# Side-chain requirements of a nanobody interface with AcpXL

The target was the acyl carrier protein AcpXL from Gammaproteobacteria.

Target sequence: MTTLERLQALLVKHNQVTHGDLVPAASLEALGLDSMDTIDLLFNIEDEFNITVPRDQAPLKTLQDVVDYIDRLVSEQHVQPAIEERGP

Starting nanobody, numbered sequentially along the chain like the target: QVQLVETGGGLVQAGGSLRLSCATSGFTYDNYLMGWYRQAPGKERELVASIRSDGRTMYADSVKGRFTISRDNAKNTISLEMNSLKPDDTAVYYCNIRPTGSSRSSNWGQGTQVTVSS

The two are predicted to dock like this:
Amino acid sequence: MTTLERLQALLVKHNQVTHGDLVPAASLEALGLDSMDTIDLLFNIEDEFNITVPRDQAPLKTLQDVVDYIDRLVSEQHVQPAIEERGP
Amino acid sequence: QVQLVETGGGLVQAGGSLRLSCATSGFTYDNYLMGWYRQAPGKERELVASIRSDGRTMYADSVKGRFTISRDNAKNTISLEMNSLKPDDTAVYYCNIRPTGSSRSSNWGQGTQVTVSS
Repeated sequence: MTTLERLQALLVKHNQVTHGDLVPAASLEALGLDSMDTIDLLFNIEDEFNITVPRDQAPLKTLQDVVDYIDRLVSEQHVQPAIEERGP
Repeated sequence: QVQLVETGGGLVQAGGSLRLSCATSGFTYDNYLMGWYRQAPGKERELVASIRSDGRTMYADSVKGRFTISRDNAKNTISLEMNSLKPDDTAVYYCNIRPTGSSRSSNWGQGTQVTVSS
């Protein structure tokens, strides 16, 4: 499955949104996701993609922005699965 | 029915500290997200800290490093430790709790006023 398809499945499962509304250009705000919904989504993304989202809060606006961010984090983090984490 | 009671607000000088508490009752969620919001006069309510039932946290940039959210599992309470307070932190602070995957946001308490004087 593509990153977009996996993200769409998470949103349908956990955020009570309709799959047909989940086009790449869809605004997260227009989908009815408030700040707490967005944070919960980010934690669900961490679990689904086995990544860690940095504590810096990224200003993500559309579903495609989220897809691009996930793809970047997966690319960066899955190259080093066995290496110890580094503090700040 | 879920009830939320915010306590711990008050008047404090800049650089000071406060601890807010949110007592919840009627809550039976296994998986939830809880957050502290604040609303200053003339501004929209904004989320400043959140904690998920698995312990993961997130903070707004404006409070990162100064505020700490924590959960007391035994007491169904969520605390917000507020250090290095600034006048810009002046607001009514609210807690909110909801089950994971819920968009329900209508369960607001009365809030607790935090006033930071310069």

All structures and binding outcomes described here were computed by a predictive model, and none was measured.

## CDR2 and the target surface around Phe43

The first step was Arg52Ser/Arg56Leu, in the binder's CDR2. Arg52 had formed a salt bridge with target Asp40 and hydrogen bonds to its backbone and to Asn44, while resting against Phe43. Arg56 had also lain against target Phe43, hydrogen bonding to its backbone and forming salt bridges with Glu46 and Asp47. The variant was predicted to bind far more weakly than the parent sequence (the best design so far), and no reliable binding mode emerged. Removing two positive charges from this acidic surface was the probable cause.

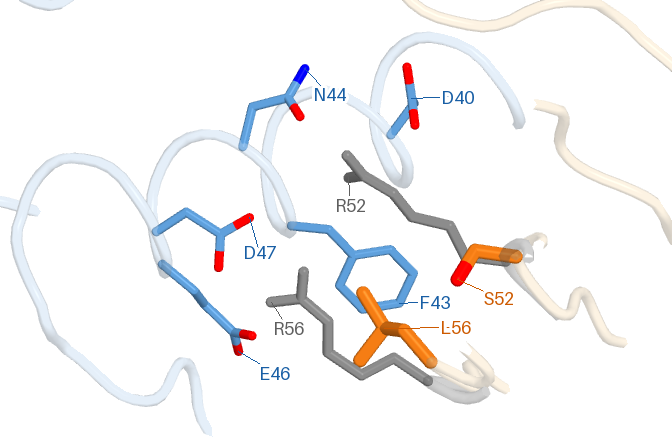
Arg52Ser/Arg56Leu laid onto the earlier pose near target Asp40, Phe43, Asn44, Glu46 and Asp47, with old side chains gray, new ones orange and target residues blue. In every panel, a dashed line is a polar contact in that particular model; the text goes by what most predictions agree on, which may be fewer bonds.

Arg52Thr/Gly101Tyr replaced the same Arg52 along with a CDR3 glycine whose backbone had hydrogen bonded to that of target His14. The modelled interface deteriorated, and the pair was discarded. Thr52 still touched target Phe43, as binder Leu33 now did, but lacked the arginine's polar bonds. Tyr101 lay against target Lys13 and Asn44 without the His14 bond. The added surface contact apparently did not repay these losses.

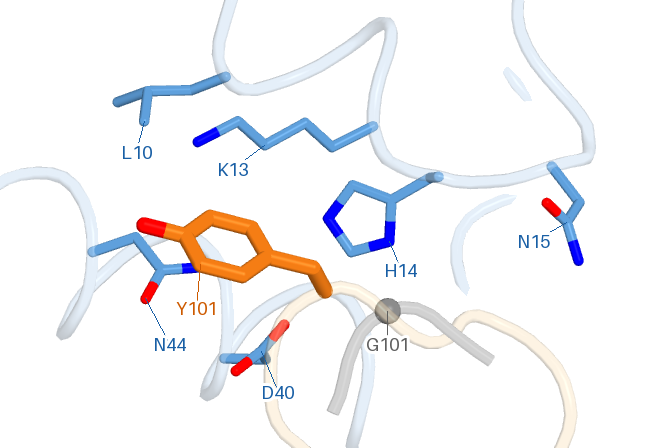
Gly101Tyr with target Lys13, His14, Asn15, Asp40 and Asn44.

Arg56Tyr/Tyr59Val exchanged the arginine that paired with target Glu46 and Asp47, and a tyrosine that had no lasting target contact. The result was a much poorer predicted binder and was set aside. The model could not place it with confidence, most plausibly because tyrosine cannot form the arginine's salt bridges.

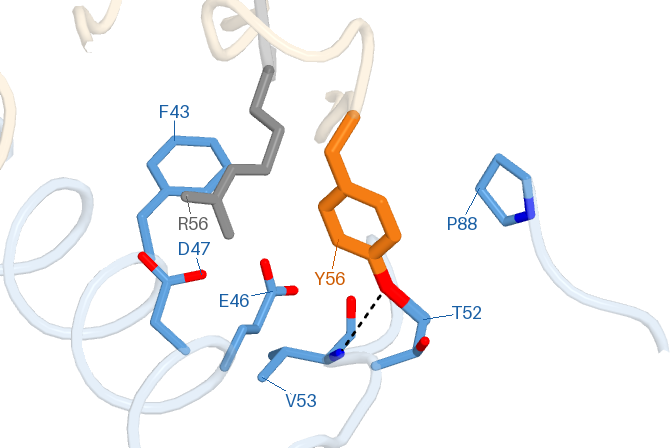
Arg56Tyr with target Phe43, Glu46, Asp47, Thr52 and Val53.

In Met58Trp/Asn96Phe, the binder's methionine had rested on target Ile39 and Phe43, and its asparagine had only grazed Met36. These substitutions were predicted to impair binding and were not kept. Phe96 made fuller contact with target Met36, but Trp58 held only Ile39, and binder Leu33 lost touch with target Asp40. A rigid indole may have fitted less well than flexible methionine, although either substitution could have been responsible.

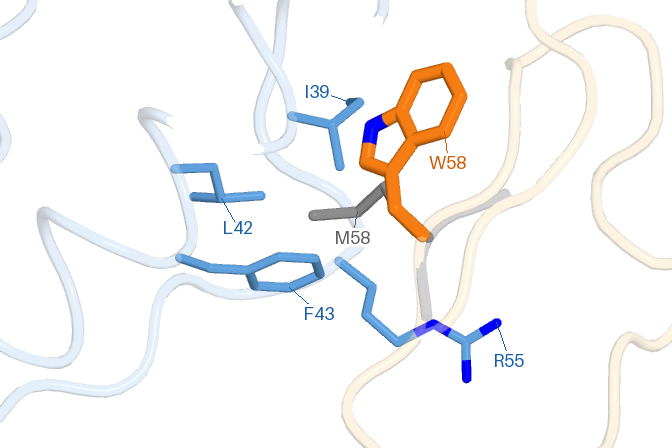
Met58Trp with target Ile39, Leu42, Phe43 and Arg55.

Arg56Phe altered only the binder residue that spanned target Phe43, Glu46 and Asp47. This variant was expected to be a far weaker binder, leaving the parent sequence in place. It had no dependable pose. Phenylalanine could in principle stack with Phe43, so the result suggested that the position needed arginine's charge and hydrogen bonding.

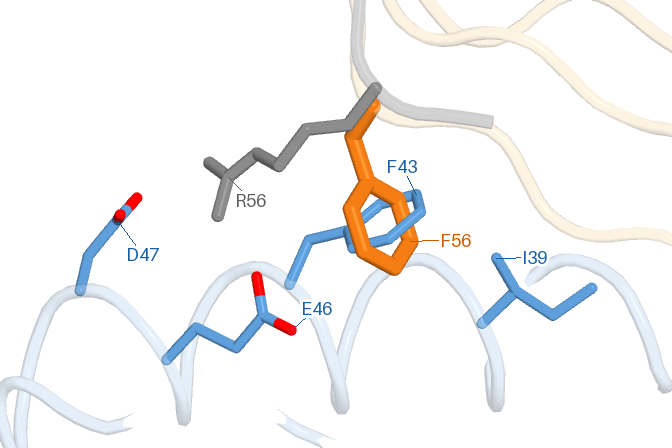
Arg56Phe laid onto the earlier pose, with target Ile39, Phe43, Glu46 and Asp47.

Arg56Ile/Gly101Ile placed branched hydrocarbon at that same position and at the glycine bonded to target His14. The modelled interface deteriorated sharply, and the variant was dropped. Again no convincing complex formed. Loss of Arg56 could have sufficed, so little could be concluded about Ile101.

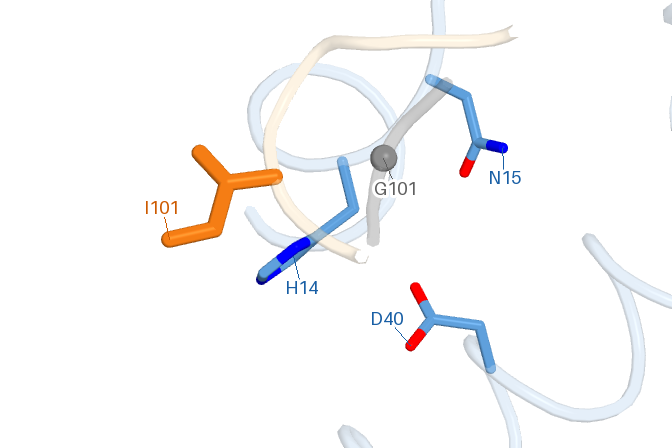
Gly101Ile with target His14, Asn15 and Asp40.

## The CDR loops around target Met36 and Asp40

Leu33Gly/Asn96Pro removed a CDR1 side chain that had covered target Met36 and Asp40, and replaced the asparagine at the edge of Met36. Predicted binding was essentially unchanged, so the parent sequence stood. Pro96 made no steady contact, but the Gly33 backbone hydrogen bonded to target Asp40. Binder Arg98 gained a salt bridge to the same aspartate, Ser103 bonded to target Asp37, and binder Asp54 no longer lay close to the like-charged target Asp47. These polar gains may have offset the lost packing.

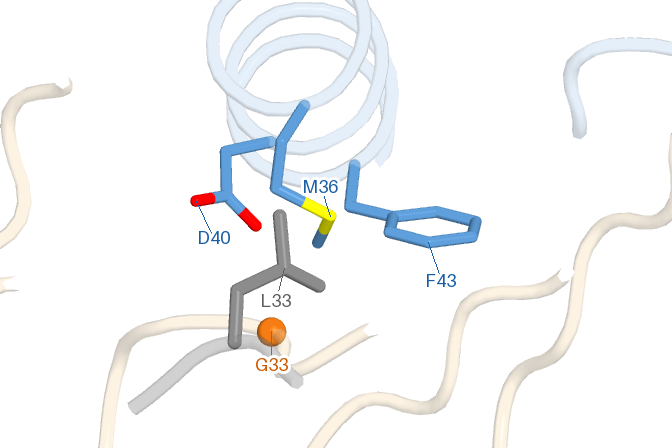
Leu33Gly with target Met36, Asp40 and Phe43.

Pro99Ala/Thr100Ile changed adjacent CDR3 residues, of which the proline had no persistent contact and the threonine lay against target Asp40. The variant was predicted to bind more tightly and became the parent sequence. Ala99 and Ile100 kept the contact pattern of their predecessors, and the differences appeared elsewhere. Binder Met58 reached target Gln57, and Tyr59 formed a backbone hydrogen bond with target Arg55. The unfavorable proximity of binder Asp54 to target Asp47 disappeared, although a similar one arose between binder Asp61 and target Asp56. The altered loop may have let the nanobody settle differently, but neither substitution could be credited alone.

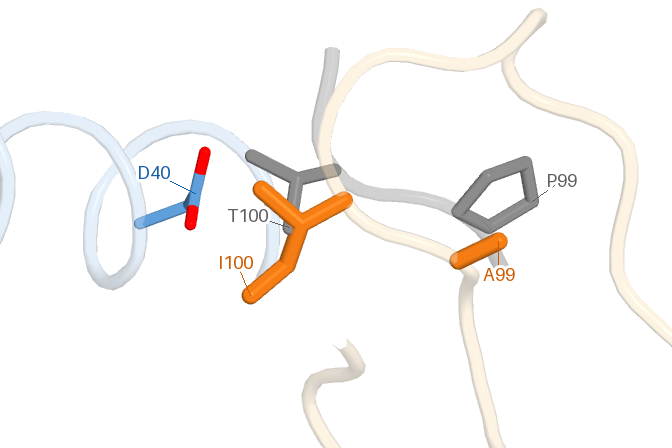
Pro99Ala/Thr100Ile with target Asp40.

Arg52Leu/Thr57Tyr replaced the arginine engaging target Asp40, Phe43 and Asn44, and a threonine that had brushed Phe43 and Arg55. This was a poorer predicted binder and was not adopted. Leu52 retained only the Phe43 contact, Tyr57 lay against target Arg55, and Met58 traded target Gln57 for Leu42. The missing salt bridge and hydrogen bond at position 52 were the likeliest explanation.

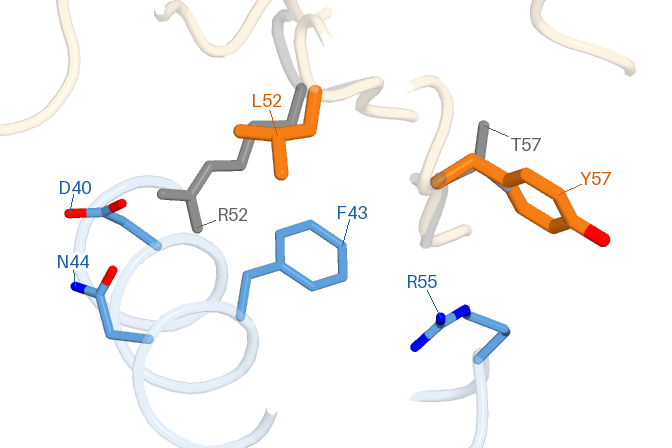
Arg52Leu/Thr57Tyr with target Asp40, Phe43, Asn44 and Arg55.

Gly35Ser/Arg52Met combined another replacement of that arginine with a small side chain at a glycine just within reach of target Met36. The pair was predicted to impair binding severely and was rejected. No trustworthy pose was obtained. Methionine approaches arginine in length but cannot pair with target Asp40, and the serine may have added crowding.

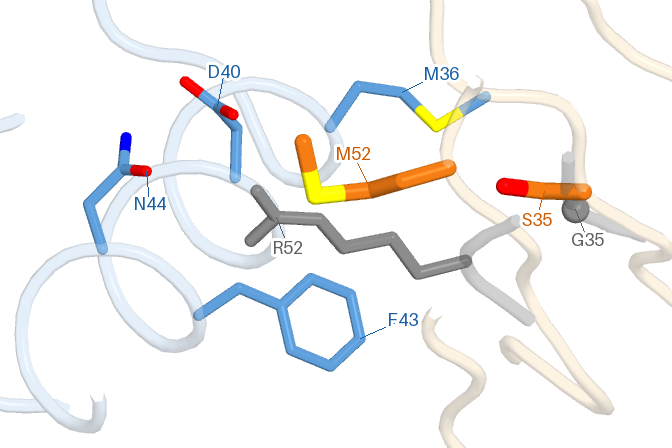
Gly35Ser/Arg52Met with target Met36, Asp40, Phe43 and Asn44.

## CDR3, its neighbors and the target surface from Asp34 to Asp37

Asn96Leu/Arg104Lys concerned two binder residues with only marginal contacts, to target Met36 and Gln16 respectively. The variant was expected to bind about as well as the parent sequence, which was retained. Leu96 settled against Met36, while Lys104 formed a salt bridge with target Asp37 and a hydrogen bond to the Gly32 backbone. The contacts did not explain why these additions brought no benefit.

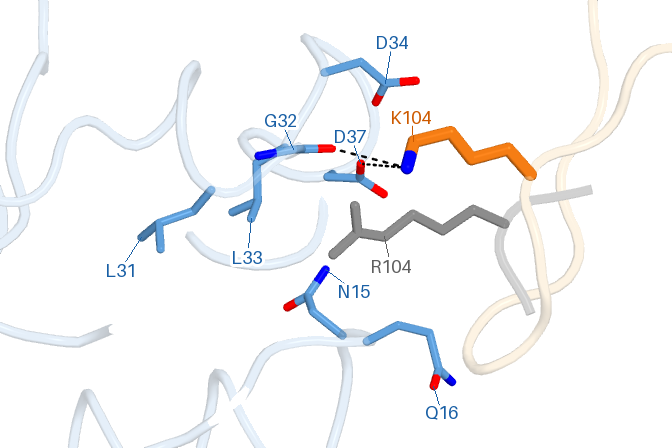
Arg104Lys with target Gln16, Gly32, Asp34 and Asp37.

Thr57Tyr/Arg98Lys revisited the threonine near target Phe43 and Arg55, together with an arginine that had bridged to target Asp34 and Asp37 and leaned on Met36. The modelled interface improved, and both substitutions were carried forward. Lys98 preserved the arginine's contacts, and Tyr57 rested against target Arg55. An aromatic ring suits the long, flat arginine side chain and may have supplied the gain, though the lysine could also have contributed. The result reinforced the suspicion that Arg52Leu had been the liability in the earlier pairing with Thr57Tyr.

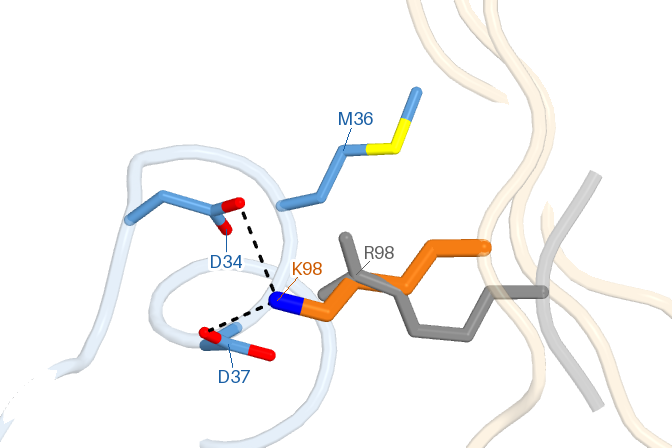
Arg98Lys with target Asp34, Met36 and Asp37.

Ser53Thr added a methyl group to a CDR2 residue with no regular target contact. The variant was predicted to bind more weakly and was abandoned. Thr53 also stayed clear of the target, and the only new contact was between binder Asn96 and target Met36. The contacts offered no explanation, although a branched residue beside Arg52 might have disturbed the loop.

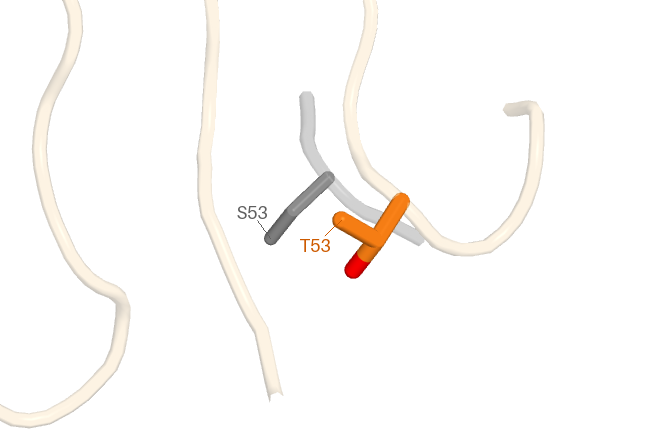
Ser53Thr, with no target residue close enough to be drawn.

Gly35Tyr/Ser103Arg enlarged two binder residues that had scarcely met target Met36 and Gln16, respectively. A much weaker binder was expected from the prediction, and the parent sequence was kept. The complex could not be modelled with confidence. There may have been no room for a ring beside Met36, but an effect of Arg103 could not be excluded.

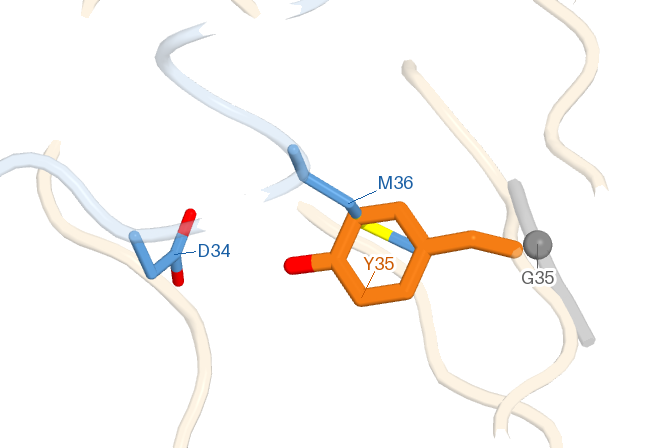
Gly35Tyr laid onto the earlier pose, with target Asp34 and Met36.

## CDR2 and the target loop from Arg55 to Gln57

Gly35Met/Met58Tyr changed the glycine near target Met36 and a methionine that by then touched target Ile39, Phe43, Arg55, Asp56 and Gln57. The modelled interface deteriorated greatly, and neither substitution was retained. The nanobody adopted a different pose, with Met35 against target Phe43 and Tyr58 against Arg55 alone. Added bulk at either site may have been incompatible with the previous arrangement.

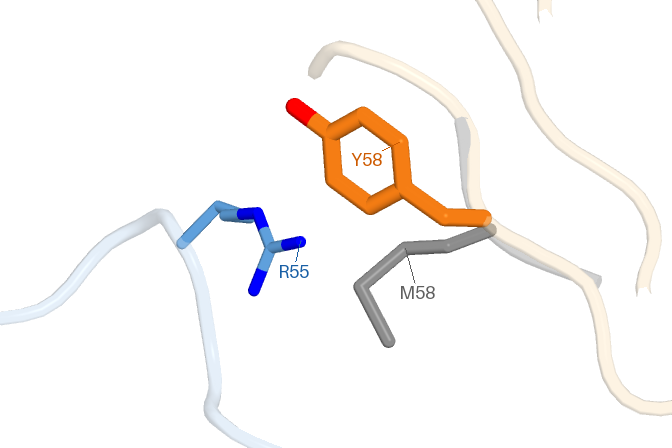
Met58Tyr with target Arg55, the old binder laid onto the new pose.

Gly35Met/Tyr57Asp paired the same glycine substitution with replacement of the ring lying against target Arg55. The variant was predicted to bind far more weakly and went no further. Its placement on the target was uncertain. Aspartate might have paired with Arg55, but it removed the aromatic surface and brought negative charge to an acidic target. Crowding by Met35 was also plausible.

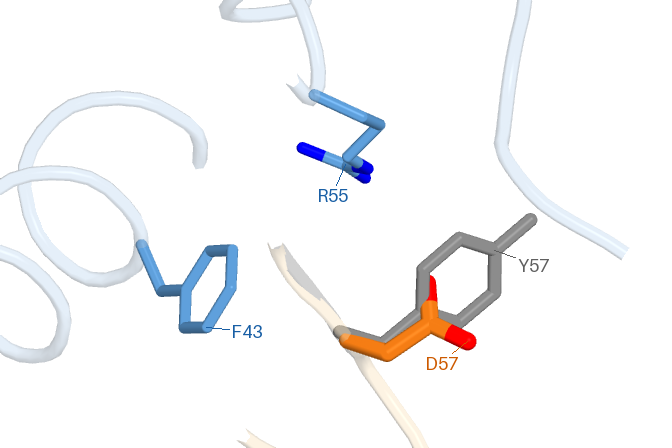
Tyr57Asp laid onto the earlier pose, with target Phe43 and Arg55.

Tyr59Asn altered a binder residue that had engaged target Arg55 only through a backbone hydrogen bond. This substitution was predicted to improve binding and entered the parent sequence. Asn59 kept that bond, added a backbone bond with target Gln57, and hydrogen bonded to Asp56 through its side chain. Binder Asp61 no longer sat close to target Asp56. Elsewhere, binder Asn96 gained contact with target Met36 as Leu47 and Lys98 lost it, while Leu33 met target Asp40 and Lys98 lay against Asp34. The small amide probably allowed a closer polar fit to the target loop.

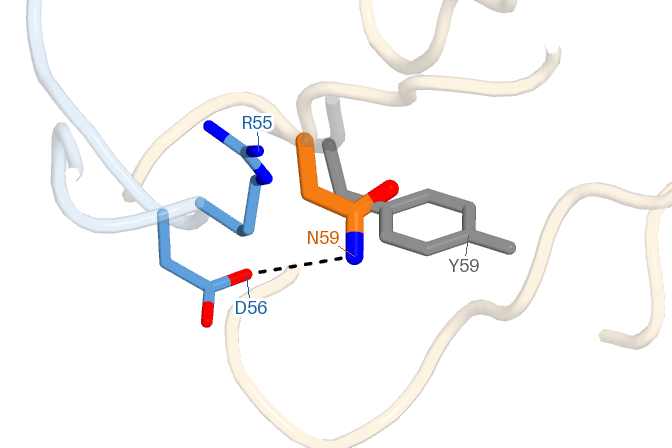
Tyr59Asn with target Arg55 and Asp56.

Arg52His/Lys98Pro replaced the binder residues that formed salt bridges with target Asp40 and with Asp34 and Asp37, respectively. The variant was a far poorer predicted binder and was discarded. The pose shifted, His52 kept only the contact with target Phe43, and Pro98 had no stable partner. Binder Tyr57 and Asn59 lost their backbone bonds to target Arg55, and Asn59 its bond to Asp56. Losing both charged anchors probably loosened the distant loop contacts too.

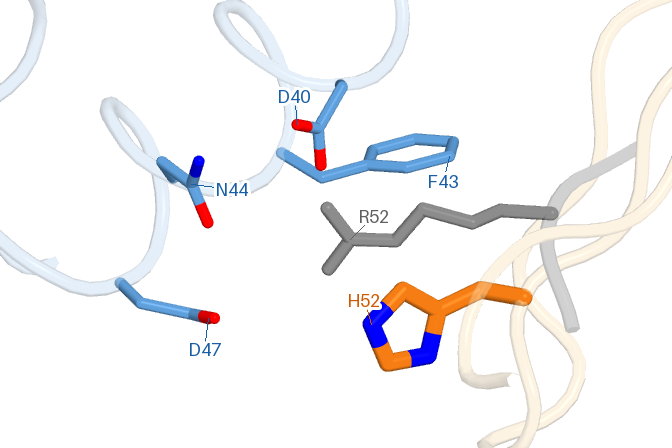
Arg52His with target Asp40, Phe43, Asn44 and Asp47.

## The interface as a whole

The best design carried Thr57Tyr/Tyr59Asn/Arg98Lys/Pro99Ala/Thr100Ile. It was predicted to bind far more tightly than the starting nanobody, with a confidently modelled interface.

Final sequence: QVQLVETGGGLVQAGGSLRLSCATSGFTYDNYLMGWYRQAPGKERELVASIRSDGRYMNADSVKGRFTISRDNAKNTISLEMNSLKPDDTAVYYCNIKAIGSSRSSNWGQGTQVTVSS

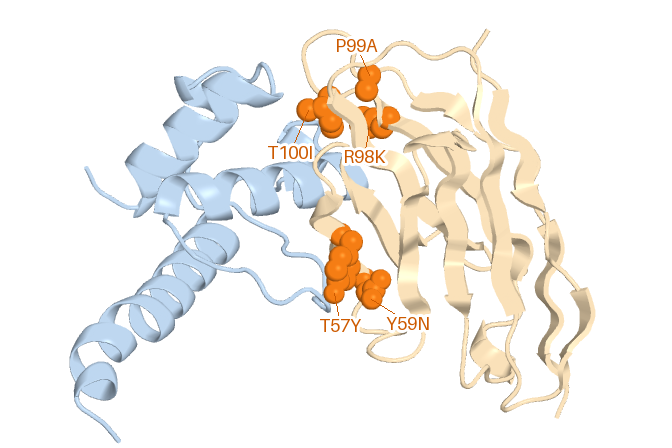
The final complex, with the target pale blue, the binder pale orange and side chains differing from the start as orange spheres.

The predictions favored positive side chains facing the target's acidic helical surface. Binder Arg56 served target Glu46 and Asp47, Arg52 served Asp40 and Asn44, and both lay against Phe43. Lysine or arginine at binder position 98 paired with target Asp34 and Asp37, the latter also met by Arg104 in the final model. Between these anchors, binder Leu33, Tyr37 and Met58 covered the hydrophobic patch of target Met36, Ile39 and Phe43. At the target's Arg55 to Gln57 loop, the models favored a small hydrogen-bonding amide at binder position 59. Tyr57 and Lys98 were favored as a pair, as were Ala99 and Ile100.

The predictions argued most clearly against uncharged replacements for binder Arg56. Every variant that replaced Arg52, added a side chain at Gly35 or put an aromatic ring at Met58 was also a poorer predicted binder, although each carried a second substitution. Serine was preferred to threonine at binder position 53, and filling out position 96 against target Met36 brought no evident benefit in the combinations tried.